Scientist: The target is amoebiasin-1 from Entamoeba histolytica, and its partner is a 75-residue minibinder.

Target sequence: MSLTEDNNNTTITIAKGENKEIILHGNPTTGYSWVVDSCEGLSNTVEYVADQHAPGICGCGGKYHIKITGTQTGEGKIVLVYRRPWAPNANDRTFTLKVNVQ

Starting binder: SLNMSDRKAYELIDEYIEKYKGLPDVKSVFEEFAKFPAKELLEKVRLLKGILPQLEPEIRKIYKNFADEIISILQ

Here is the predicted structure of the unmutated complex.
């Protein structure tokens, strides 16, 4: 089962080697993208998939798929930031998930 | 004060703002670039290039062409 924005600032428990997927909305046409700010006790990958829309329409946003895997038993954590690399801001949106790896 | 290459870079940014006025999110990015000091432009476009893999092909081409042209002018 995928995690979403509703799981921000929560804690989950997974087995070592277990995969979880975080799905966050974003629109990189604006220059903003979800990037990993920090990741402890977990491996991760990030992929952006644009939403489908009418032919000839682009730049309408989509979903970031962040796949995490528990790699180290104990307390893990991932922090994602929605930011523009050329204009980071202290108030940029974040997603934080604590992950107990067993 | 601006040298010749800096003036050419800002002229290019203005051309992109006008060309993409029909794509407000894209136009807004170029408007932001127009506000950076000239000495920061090269660094900023290189950071823009870092997001290219995440973009749809049509949007990626726009930003890649912009970044490559700015780099060509300033480097």
């Amino acid at each position: 089962m995928s995690l979403t924005e509703d799981n921000n600032n929560t804690t989950i428990t997974i087995a070592k080697g277990e995969n979880k997927e975080i799905i966050l909305h974003g629109n990189p046409t604006t220059g903003y993208s979800w990037v990993v700010d920090s990741c402890e006790g977990l491996s991760n990958t990030v992929e952006y998939v644009a939403d489908q829309h009418a032919p000839g329409i682009c730049g309408c946003g989509g979903k970031y798929h962040i796949k995490i895997t528990g790699t180290q038993t104990g307390e893990g954590k991932i922090v994602l930031v929605y930011r523009r690399p050329w204009a980071p801001n202290a108030n940029d949106r974040t997603f934080t998930l604590k992950v107990n790896v067993q | 004060s601006l040298n010749m290459s800096d003036r050419k870079a800002y002229e290019l940014i203005d051309e992109y703002i006008e060309k993409y006025k029909g794509l407000p999110d894209v136009k807004s990015v170029f408007e932001e670039f127009a506000k950076f000091p000239a000495k920061e432009l090269l660094e900023k476009v290189r950071l823009l290039k870092g997001i290219l893999p995440q973009l749809e092909p049509e949007i990626r081409k726009i930003y890649k062409n912009f970044a490559d042209e700015i780099i060509s002018i300033l480097q």

Where does the binder sit?

Colleague: Mainly against three stretches of the target: P28 to G31, C58 and G59, and a loop bearing P85 and W86. All structures and binding changes here are computed from modelled interfaces, not measured.

Scientist: What does E56L do in the binder's loop between helices 3 and 4?

Colleague: It is predicted to be harmless, with no real gain, so the starting design remains the incumbent, our best so far. Glutamate lies against target A50 and C58 and hydrogen-bonds to the G59 backbone. Leucine trades these for target H53, while new contacts from binder S28 and E32 may compensate.

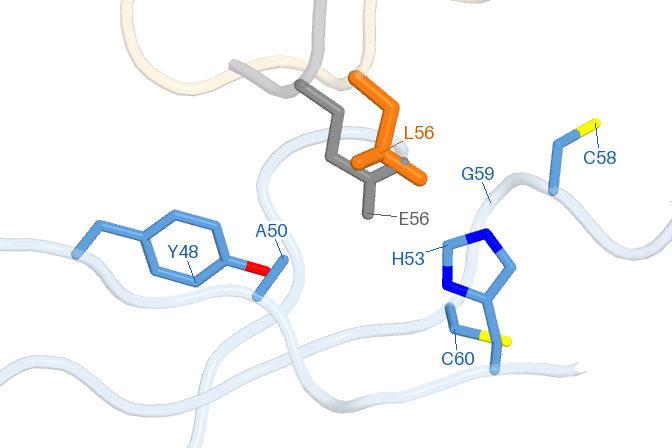
E56L near target A50, H53, C58 and G59, with the old side chain gray, the new one orange and target residues blue. Here and below, any dashes link polar atoms that lie close in one sampled model; the discussion ignores those that don't recur across predictions.

Scientist: And reversing the charge with E56K?

Colleague: That is predicted to be harmful. Lysine only grazes target A50, D51, I57 and C60, and its side chain cannot accept a hydrogen bond. It may suffer from losing glutamate's contacts without finding a firm replacement.

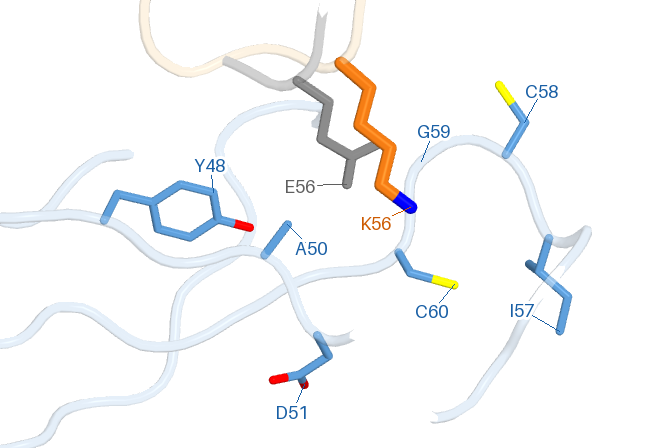
E56K beside target A50, D51, I57 and C60.

Scientist: What about L48W in helix 3?

Colleague: The prediction is that it is very harmful. Both side chains touch target W86, but with tryptophan, binder L47 loses target P85 and W86, and binder I51 loses W86. The bulky ring probably displaces its neighbours, outweighing contacts gained elsewhere.

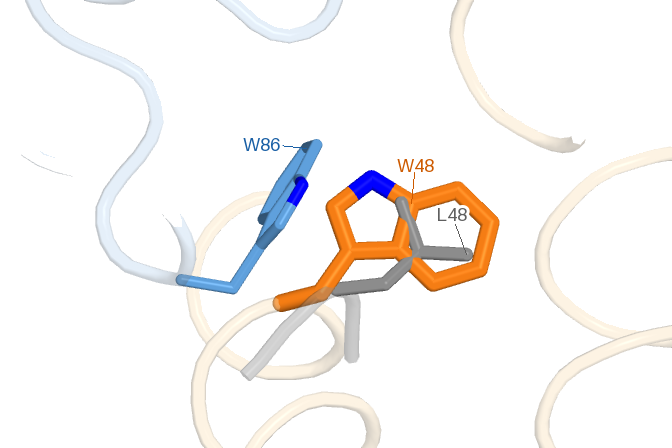
L48W with target W86.

Scientist: How does I59Q in helix 4 fare?

Colleague: It is predicted to be harmless but no better, and the incumbent stays. Glutamine keeps isoleucine's contacts with target T29 and C58, though not G59, suggesting that a polar side chain can supply enough packing here.

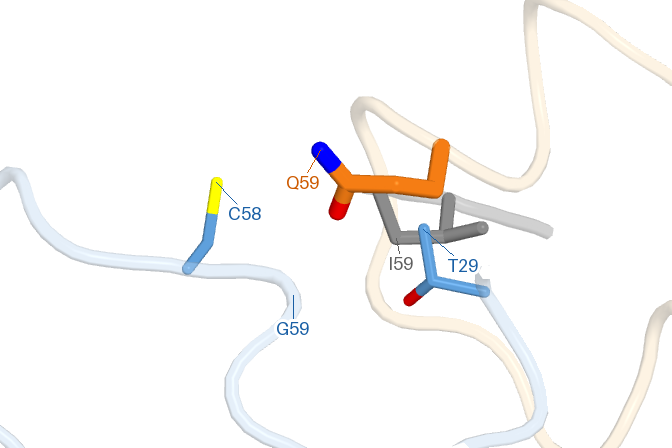
I59Q among target T29, C58 and G59.

Scientist: Suppose a side chain in helix 3 is shortened, with Q54N?

Colleague: The predicted effect is neutral, so it is not kept. Glutamine hydrogen-bonds to target Y64, whereas asparagine merely brushes target P28 and Y48. That bond appears dispensable in this design.

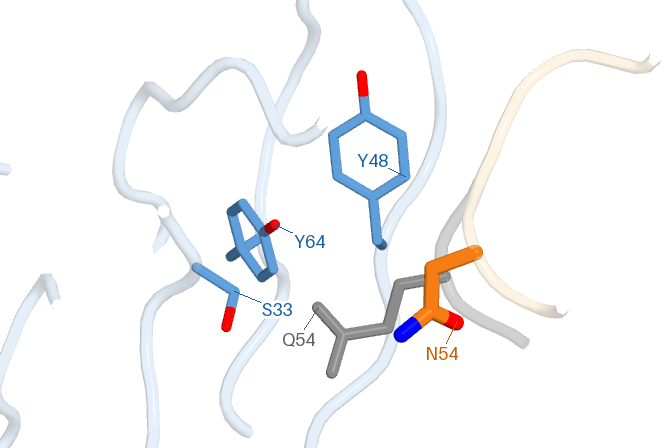
Q54N near target S33, Y48 and Y64.

Scientist: And Q54E at the same spot?

Colleague: This is predicted to be slightly helpful, and the design becomes the incumbent. Glutamate has glutamine's reach, keeps the bond to target Y64 and adds contact with P28. Binder E32 also engages target R84 and W86, so the small gain may not be wholly local.

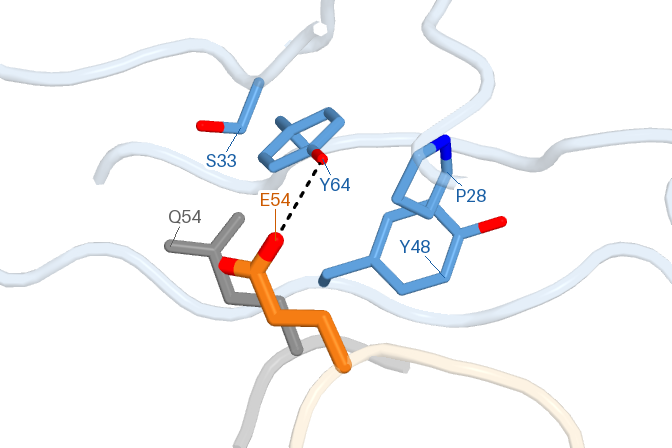
Q54E near target P28, Y48 and Y64.

Scientist: With Q54E in place, what does L55N do in the adjoining loop?

Colleague: It is predicted to be strongly harmful. Leucine rests on target P28, while asparagine turns to target Y48 and bonds to its backbone. Binder E54 loses its bond to target Y64, and binder E56 loses target C58. Leucine's nonpolar contact plausibly holds this loop in position.

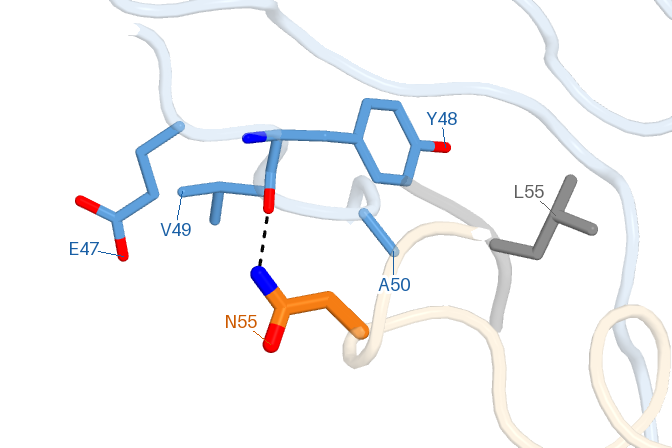
L55N near target Y48 and A50, with the old binder laid onto the new pose.

Scientist: What happens with E58L in helix 4?

Colleague: A large harmful effect is predicted. The glutamate only skims target C58, yet with leucine the binder cannot be placed reliably. So light a contact does not explain the loss.

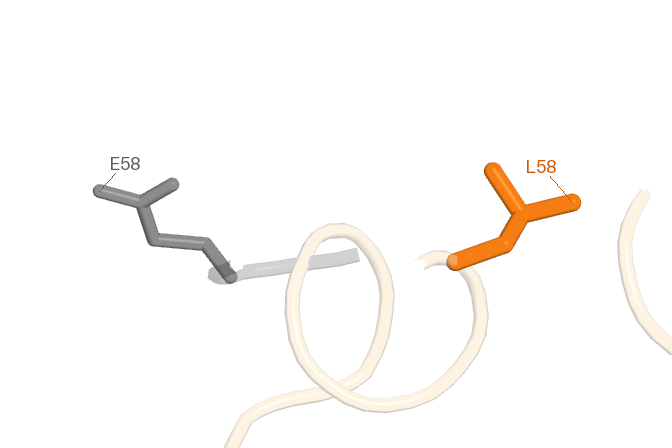
E58L, with the old binder superimposed on the new pose.

Scientist: And adding a hydroxyl in helix 2, with F33Y?

Colleague: That substitution is predicted to be harmless, without displacing the incumbent. Either aromatic ring lies against target W86, and the hydroxyl finds no new target partner.

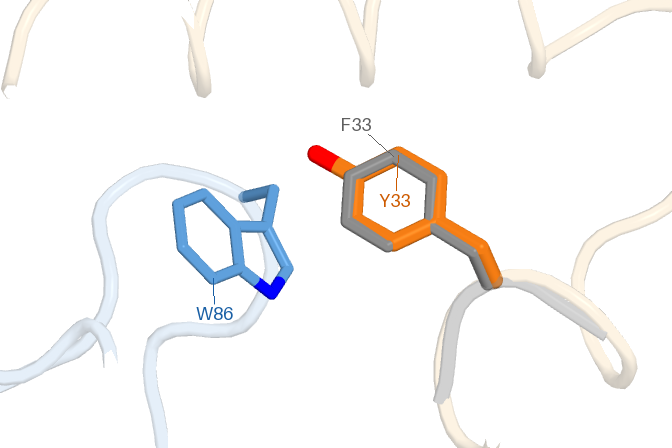
F33Y beside target W86.

Scientist: Back in the loop, how does E56M do?

Colleague: Methionine is predicted to be very harmful. It touches target H53, C58, G59 and C60 but gives up glutamate's hydrogen bond to the G59 backbone. Leucine loses that bond harmlessly in the starting design, so the contacts alone do not account for this.

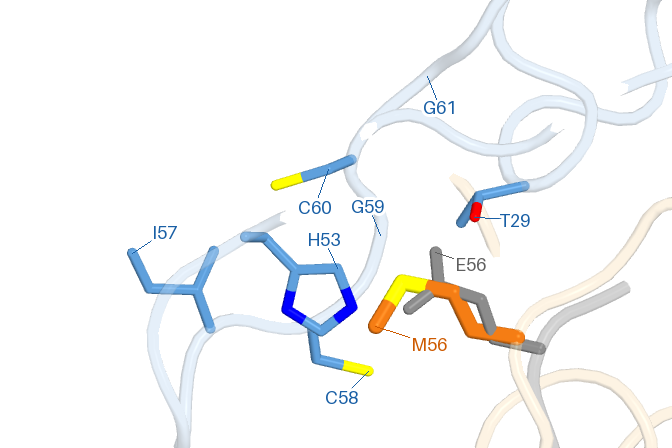
E56M among target H53, C58, G59 and C60.

Scientist: What about G50E in helix 3?

Colleague: It is predicted to be helpful and joins Q54E in the incumbent. Glycine has no lasting target contact, and glutamate just reaches target P85, while binder E54 gains contact with target Y48. Glutamate favors helices more than glycine does, so a steadier helix is one possible reason.

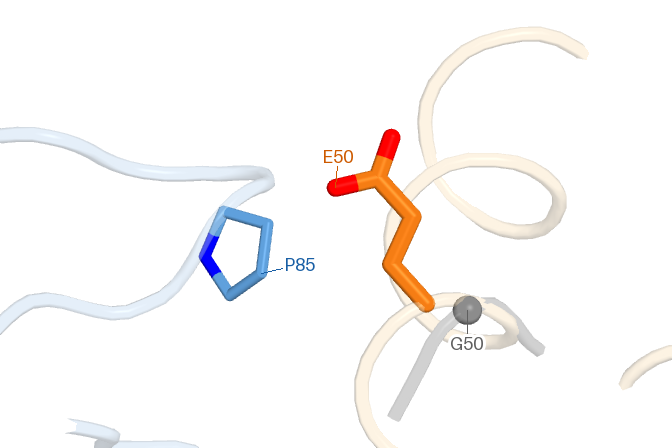
G50E near target P85.

Scientist: And L23F, in the loop before helix 2?

Colleague: This design is predicted to suffer a severely harmful change. Leucine makes no consistent contact with the target, yet phenylalanine leaves the binding arrangement uncertain. The larger ring might disturb the binder's fold, but the contacts offer no explanation.

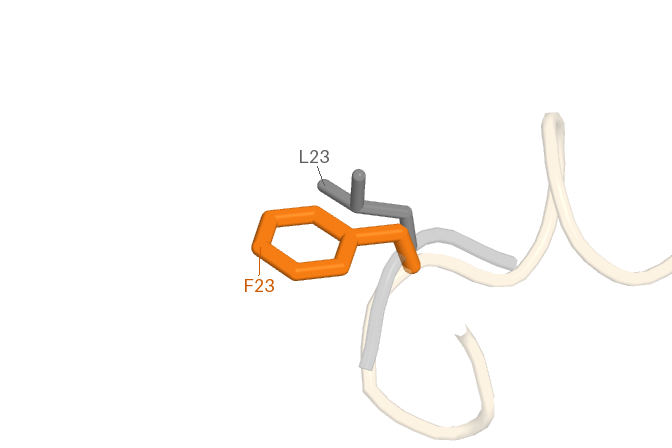
L23F, with the old binder overlaid on the new pose.

Scientist: What if a ring in helix 2 is removed, with F33I?

Colleague: That is predicted to be helpful, and the incumbent now carries it too. Phenylalanine presses against target W86, whereas isoleucine hardly meets it. A smaller hydrophobic residue may let its neighbours settle better around W86, although no new contact demonstrates this.

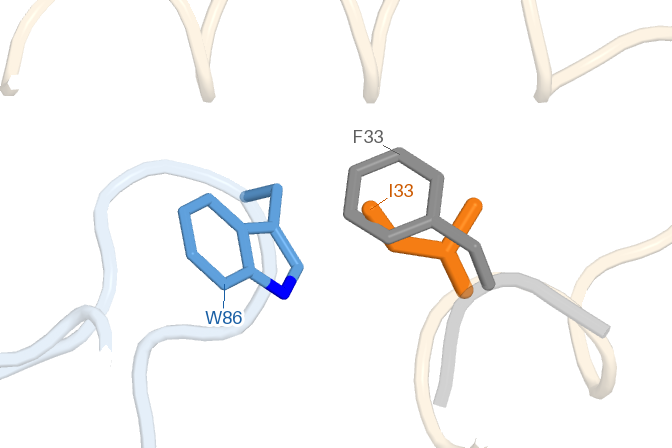
F33I beside target W86.

Scientist: How about E32T next door?

Colleague: It is predicted to be harmless, with no advantage, so glutamate stays. Threonine gives up the packing and salt bridge with target R84 but still hydrogen-bonds to W86. New contacts, including binder F36 with target A87 and binder E56 with target H53, may offset the loss.

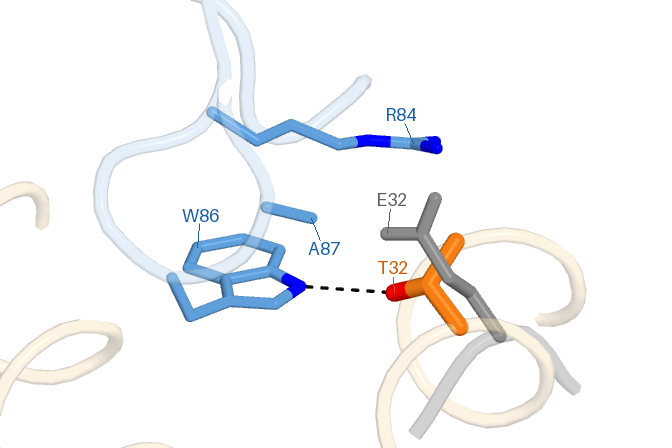
E32T near target R84, W86 and A87.

Scientist: And V29F in the same helix?

Colleague: Phenylalanine there is predicted to be highly harmful. The incumbent's valine sits against target W86, and after the substitution no dependable pose emerges. The space probably cannot accommodate a ring.

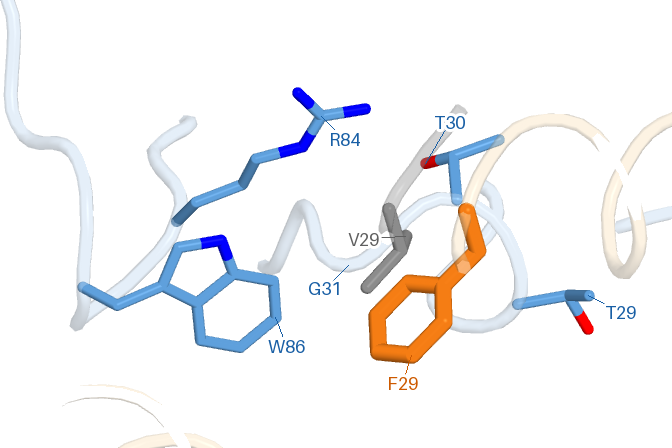
V29F among target T30, R84 and W86.

Scientist: Which design is best overall?

Colleague: The one carrying F33I/G50E/Q54E. It is predicted to bind far better than the start, and its interface is modelled with confidence.

Final binder: SLNMSDRKAYELIDEYIEKYKGLPDVKSVFEEIAKFPAKELLEKVRLLKEILPELEPEIRKIYKNFADEIISILQ

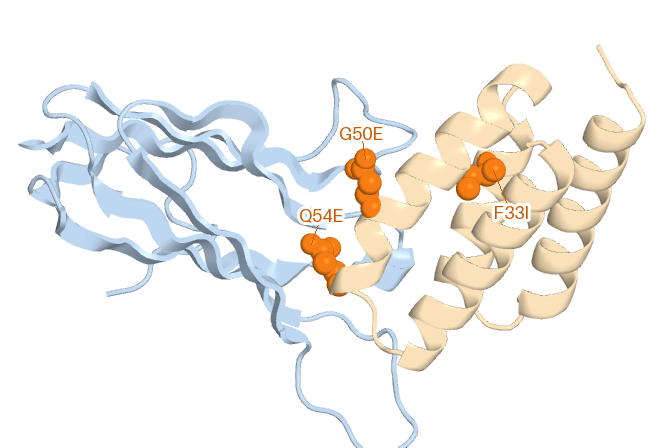
The final complex, with the target pale blue, the binder pale orange and the F33I/G50E/Q54E side chains as orange spheres.

Scientist: So what does this target want from a binder?

Colleague: The predictions favor a close, largely nonpolar cradle for target W86, formed by binder V29, F36, L47, L48 and I51, with hydrogen bonds from binder E32 and K44. Binder S28 and E32 meet target R84, though the salt bridge seems optional. Around target P28 to T30, binder D25, L55 and I59 supply packing, and binder Y63 bonds to the backbone.

On the binder, the predictions prefer isoleucine over phenylalanine at 33, leucine over asparagine at 55, and glutamate at 50 and, slightly, at 54. Position 59 tolerates glutamine, and 56 takes glutamate or leucine. They argue against lysine or methionine at 56, leucine at 58, and bulky aromatic replacements at 23, 29 or 48.